The starting design is an 83-residue helical minibinder that lies against an RNA polymerase sigma subunit from Bacillales, making most of its contacts through its first and third helices. All structures and binding effects described here are computed predictions rather than measurements.

Target sequence: MDDQESQENQEYHVFFQEIYQTYHQPVFAFILTRVGQREIAKDLMQEVFLRAWRQIHVGYEIGRENCRFWIFRITKNLITDYYRQRTTRHKTESRIRQEAVVQGAFARSPEETYEIKRNVQRIEDAVSRLSEELRSVLILHQVGKMNSAEIGELLDIPAGTVRYRISMARKRVLLELKQNERMEEGIAVEQFGLE

Starting binder sequence: MSEEERRKEGMEIEREFYEELFKALSNGELKHFLAKYNIQIEEKRRKKAATSSPEDKENYQEFIDDLEQEALAIEELLEEQSQ

Along binder helix 1, Ile13, Glu14, Phe17 and Tyr18 gather around target Arg170, while Glu16 and Glu20 rest on target Leu174 and Leu21 meets target Phe106 and Ile123. Helix 2 touches target Arg108 through Phe33, and helix 3 brings Glu62 and Phe63 to target Asn147. Every residue cited with a number above 100 belongs to the target, and all others to the binder. Each mutant is compared with the parent sequence, meaning the best design up to that point.

## Mutant 1: E29I

The helix 2 swap E29I is predicted to impair binding. Glu29 only grazes target Thr113 and Ile116, and isoleucine merely brushes Glu115. Elsewhere, Phe33 gains contact with target Glu112, but Leu21 loses its backbone hydrogen bond to Asn119 and Ala24 leaves Glu115. The faint contacts at position 29 explain little, so the cost may be indirect.

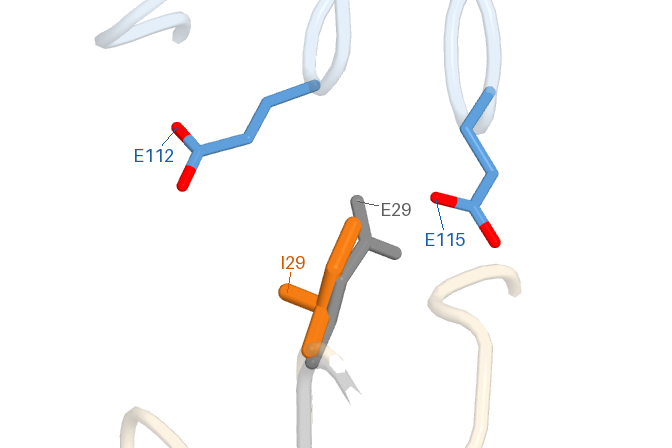
E29I near target Glu112 and Glu115, with the old binder laid onto the new pose (old side chain gray, new one orange, target residues blue). Throughout, dashed lines are the polar contacts of just the one model drawn; a bond that most other predictions lack is treated as absent in the text.

## Mutant 2: E14Y

E14Y, in helix 1, comes out far behind in the prediction. Glu14 lies against target Arg170 and forms a salt bridge with it, whereas the mutant cannot be placed reliably on the target. A bulky aromatic ring may simply lack room beside this arginine.

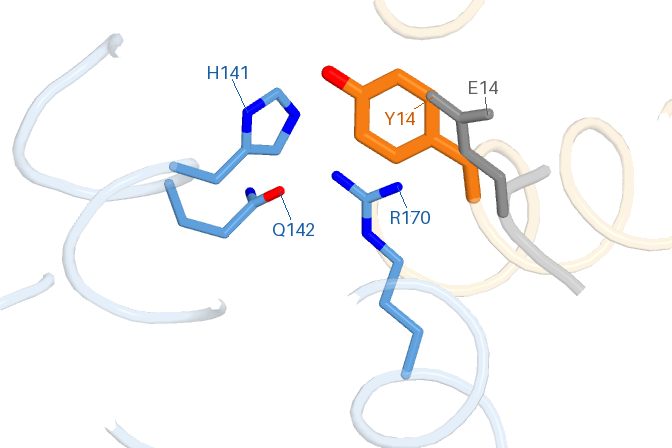
E14Y with target His141, Gln142 and Arg170.

## Mutant 3: E62A

In helix 3, E62A is expected to reduce affinity. Glu62 rests on target Asn147 and hydrogen-bonds to the backbone and side chain of Ser148, while alanine keeps no lasting contact. Phe17 gains contact with Gln142 and Ala24 loses Glu115, but the missing hydrogen bonds seem the likeliest cause.

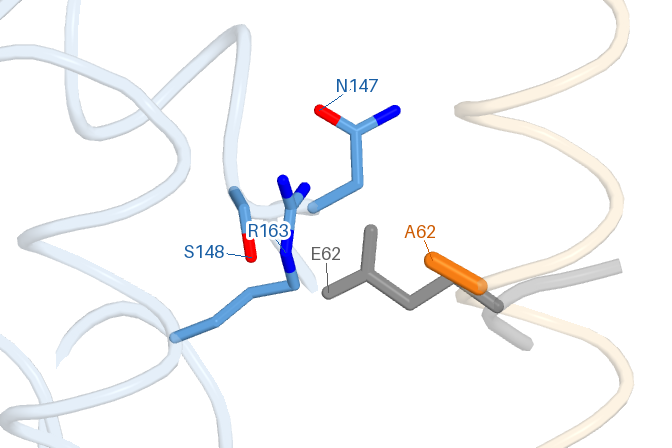
E62A beside target Asn147, Ser148 and Arg163.

## Mutant 4: Y18D

The predicted effect of Y18D is strongly negative. From helix 1, Tyr18 hydrogen-bonds to target Gln142 and Arg170; with aspartate, no dependable binding arrangement emerges. Although a negative charge might seem to suit the arginine, aspartate is probably too short to reach the tyrosine's partners.

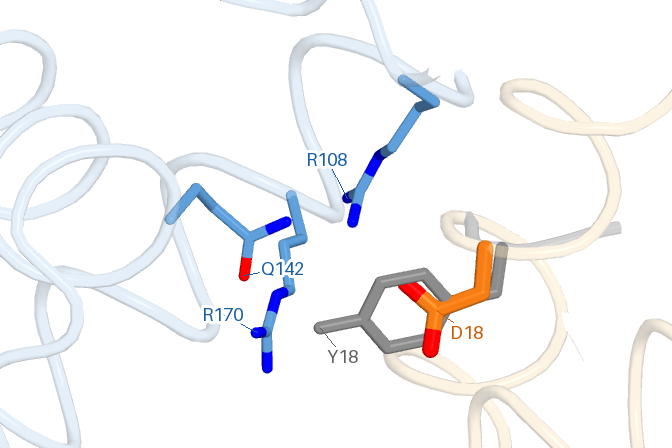
Y18D with target Arg108, Gln142 and Arg170.

## Mutant 5: K23Y

K23Y, at the end of helix 1, is predicted to destabilize the complex. Lys23 forms a salt bridge with target Glu181, despite the like charge of nearby Arg122. Tyrosine only skims Asn119, and both the Leu21 backbone bond to Asn119 and the Ala24 contact with Glu115 disappear. The salt bridge apparently outweighs any repulsion.

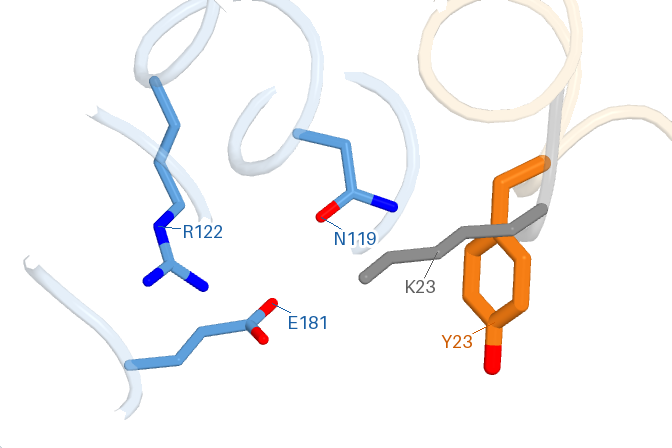
K23Y among target Asn119, Arg122 and Glu181.

## Mutant 6: E62V

With E62V, the binder comes out behind in the prediction. Valine scarcely reaches target Asn147, and its side chain cannot make glutamate's hydrogen bonds to Ser148. As with alanine, a short nonpolar group seems a poor match for this polar patch.

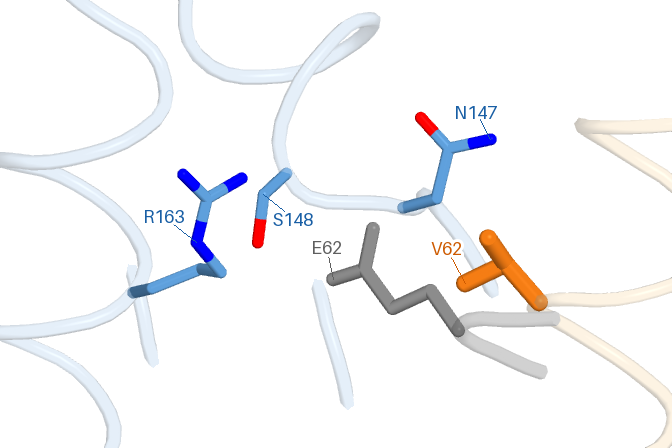
E62V beside target Asn147, Ser148 and Arg163.

## Mutant 7: E20H

The helix 1 swap E20H has a negative predicted effect. Histidine keeps the backbone hydrogen bond to target Asn119 and the packing against Leu174 and Leu177, and it replaces a like-charge approach to Glu181 with a hydrogen bond. These contacts look favorable and do not explain the result.

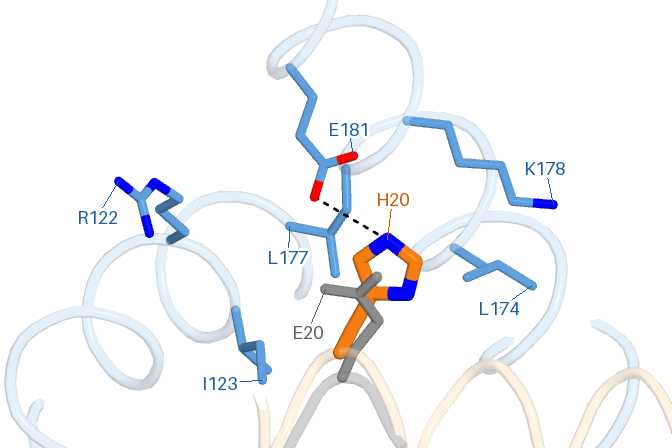
E20H with target Arg122, Ile123, Leu174, Leu177, Lys178 and Glu181.

## Mutant 8: E16L

E16L, also in helix 1, is predicted to improve binding. Both side chains lie on target Leu174, but leucine gives up the salt bridge to Lys178, and the Leu21 backbone bond to Asn119 is lost too. A better hydrophobic match with Leu174 plausibly more than repays these losses. E16L joins the parent sequence.

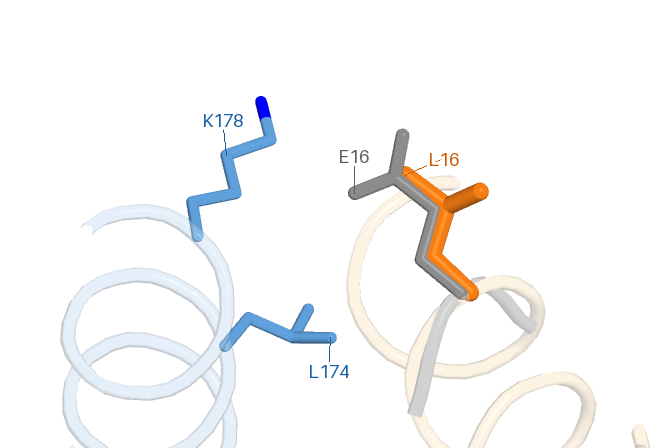
E16L next to target Leu174 and Lys178.

## Mutant 9: F33N

F33N leaves predicted binding essentially unchanged. In the current parent sequence, Phe33 of helix 2 only brushes target Arg108. Asparagine makes no consistent contact, while Leu21 regains its backbone bond to Asn119. The ring appears to contribute little, and the swap is not carried forward.

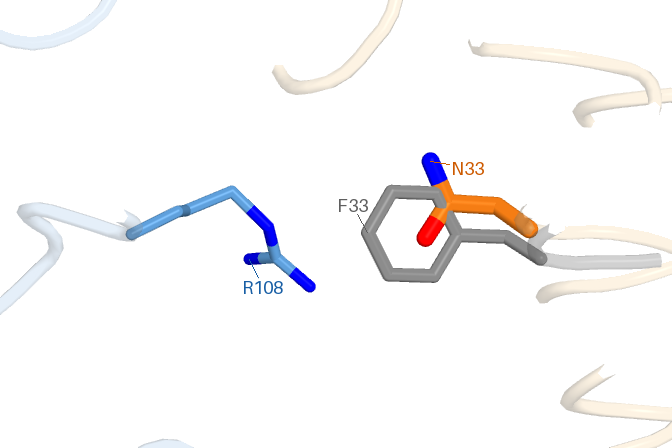
F33N near target Arg108.

## Mutant 10: K23L

The swap K23L is expected to reduce affinity. Lys23 packs against target Asn119 and pairs with Glu181, whereas leucine just grazes Asn119. Glu70 gains a salt bridge to Arg108, but Phe17 loses contact with Leu174 and Ala24 with Asn119. Together with K23Y, this suggests that the positive charge matters here.

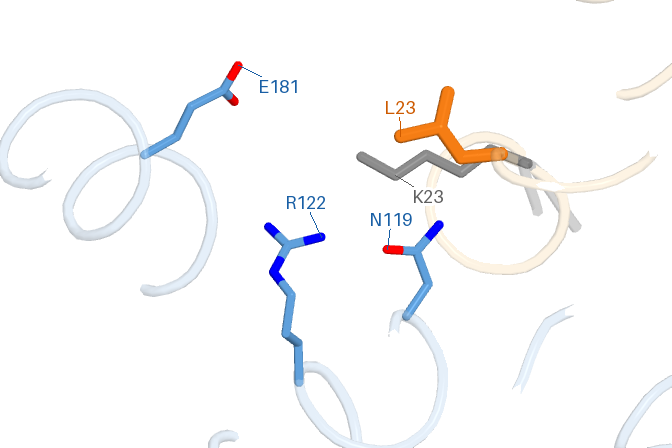
K23L among target Asn119, Arg122 and Glu181.

## Mutant 11: I13F

I13F is predicted to destabilize the complex severely. Ile13, in helix 1, nestles against target Arg170, Lys171 and Leu174, but the phenylalanine mutant has no trustworthy placement. Since both residues are hydrophobic, size and shape are the probable difficulty.

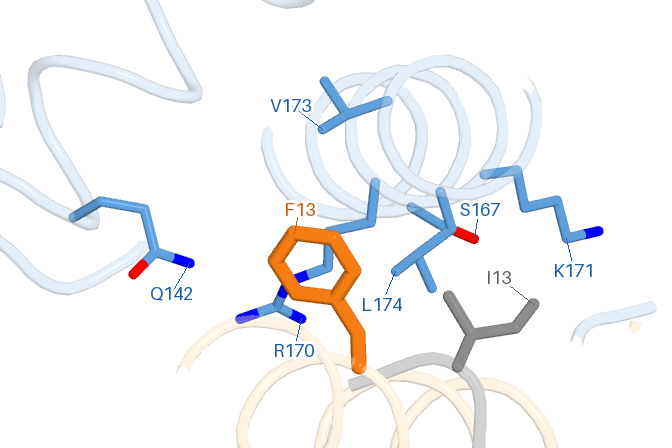
I13F with target Gln142, Ser167, Arg170, Lys171, Val173 and Leu174.

## Mutant 12: L21N

For L21N, the predicted effect is large and negative. Leu21 extends from helix 1 to target Arg108 and Ile123, and with asparagine the binder's position becomes uncertain. A polar amide is presumably costly to bury against isoleucine and the hydrocarbon stem of arginine.

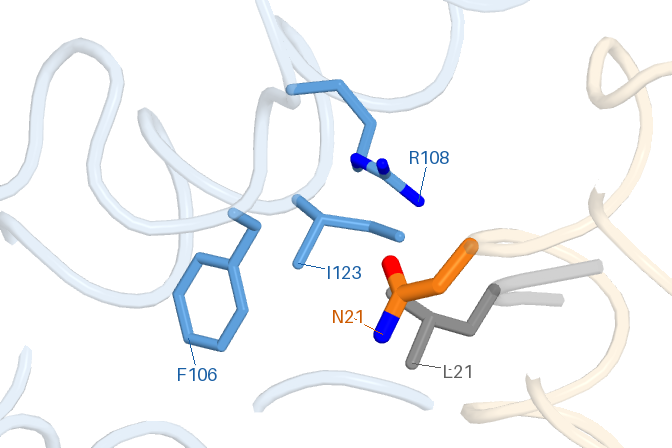
L21N with target Phe106, Arg108 and Ile123.

## Mutant 13: E62Y

E62Y is predicted to impair binding greatly. In this parent sequence, Glu62 adds a salt bridge with target Arg163 to its hydrogen bonds with Ser148. Tyrosine instead hydrogen-bonds to His141 and lies against His141 and Asn147, while Phe17 loses Leu174. The new contacts apparently cannot replace those of the carboxylate, which every substitute tried here lacks.

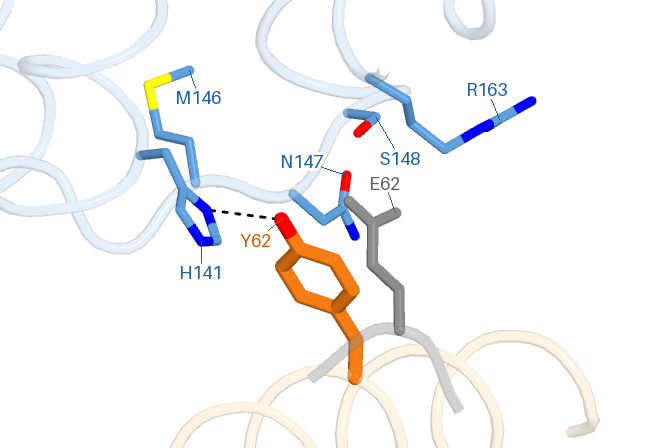
E62Y with target His141, Met146, Asn147, Ser148 and Arg163.

## Mutant 14: F63E

The helix 3 swap F63E comes out ahead in the prediction. Where phenylalanine simply leans on target Asn147, glutamate forms a hydrogen bond with it. A polar partner probably suits this loop residue better than an aromatic ring does. The parent sequence now carries E16L and F63E.

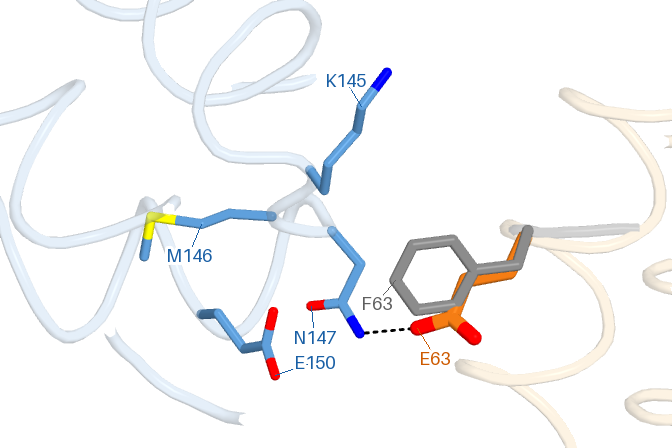
F63E beside target Lys145, Met146, Asn147 and Glu150.

## Mutant 15: E29I

Made in the updated parent sequence, E29I is expected to reduce affinity sharply. Glu29 now hydrogen-bonds to target Ser109, although it sits near the like charge of Glu111, and the mutant yields no convincing complex. Loss of that bond, absent from the starting design, may explain why the same swap costs more here.

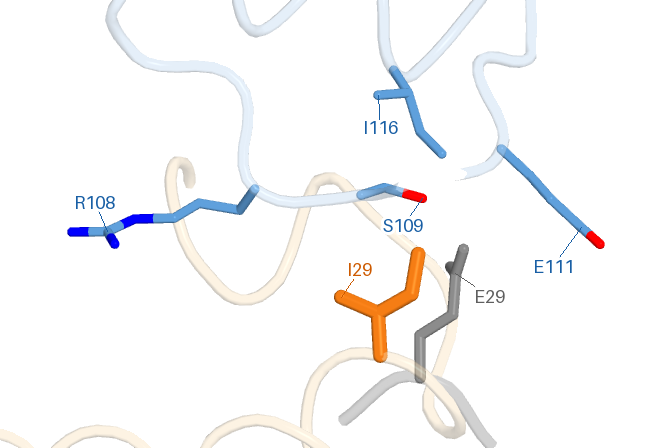
E29I near target Arg108, Ser109, Glu111 and Ile116, with the mutant laid onto the earlier design's pose.

## Mutant 16: E14A

E14A is predicted to stabilize the complex. Alanine still touches target Arg170 without glutamate's salt bridge, and Glu70 gains a salt bridge to Arg108. Read alongside E14Y, this suggests that small size matters more than charge at position 14, perhaps because binder Asp66 already pairs with Arg170. The swap is kept.

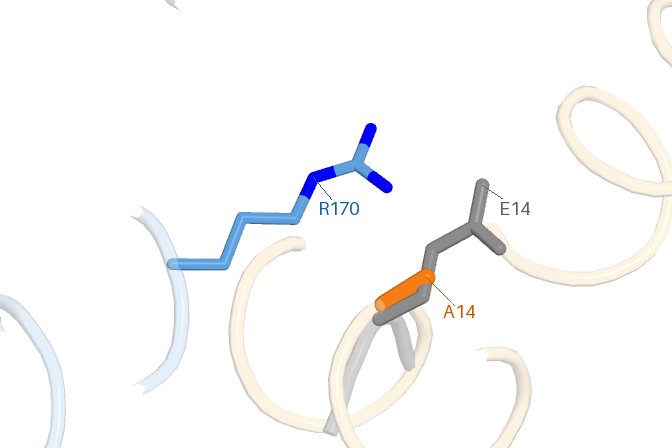
E14A against target Arg170.

## The resulting design and the target's preferences

The best design of the series combines E14A, E16L and F63E. It comes out far ahead of the start in the prediction, and its interface is modelled with confidence.

Final binder sequence: MSEEERRKEGMEIARLFYEELFKALSNGELKHFLAKYNIQIEEKRRKKAATSSPEDKENYQEEIDDLEQEALAIEELLEEQSQ

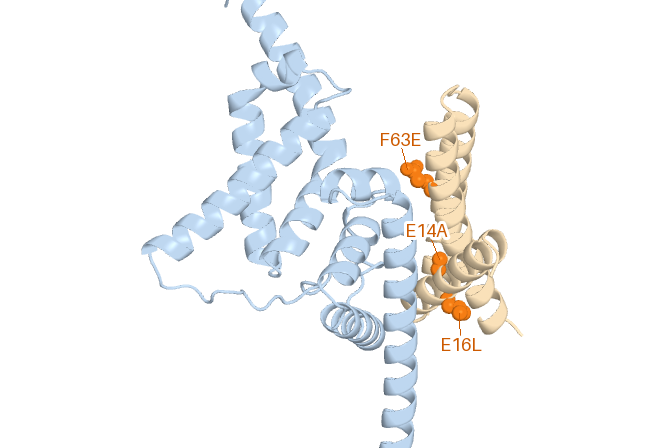
The whole final complex, with the target pale blue, the binder pale orange and the side chains changed by E14A, E16L and F63E as orange spheres.

The predictions favor a largely hydrophobic face on binder helix 1. Ile13 and Phe17 pack around target Arg170, Leu16 covers Leu174, and Leu21 meets Phe106, Arg108 and Ile123. Within this face, position 14 does best with a small side chain, and position 18 with a tyrosine long enough to hydrogen-bond to Gln142 and Arg170.

Around that core, the predictions favor polar partners: Lys23 for target Glu181, Glu29 for Ser109, Glu62 for Ser148 and Arg163, and Glu63 for Asn147. Binder Glu9, Asp66 and Glu70 form modelled salt bridges with Lys171, Arg170 and Arg108, respectively, though no swap tests them. Position 33 tolerates the loss of its ring, while position 20 prefers glutamate to histidine for unclear reasons. The changes to avoid, by these predictions, are aromatic bulk at positions 13, 14 and 62, short polar residues at 18 and 21, and hydrophobic replacements for the charged side chains at 23, 29 and 62.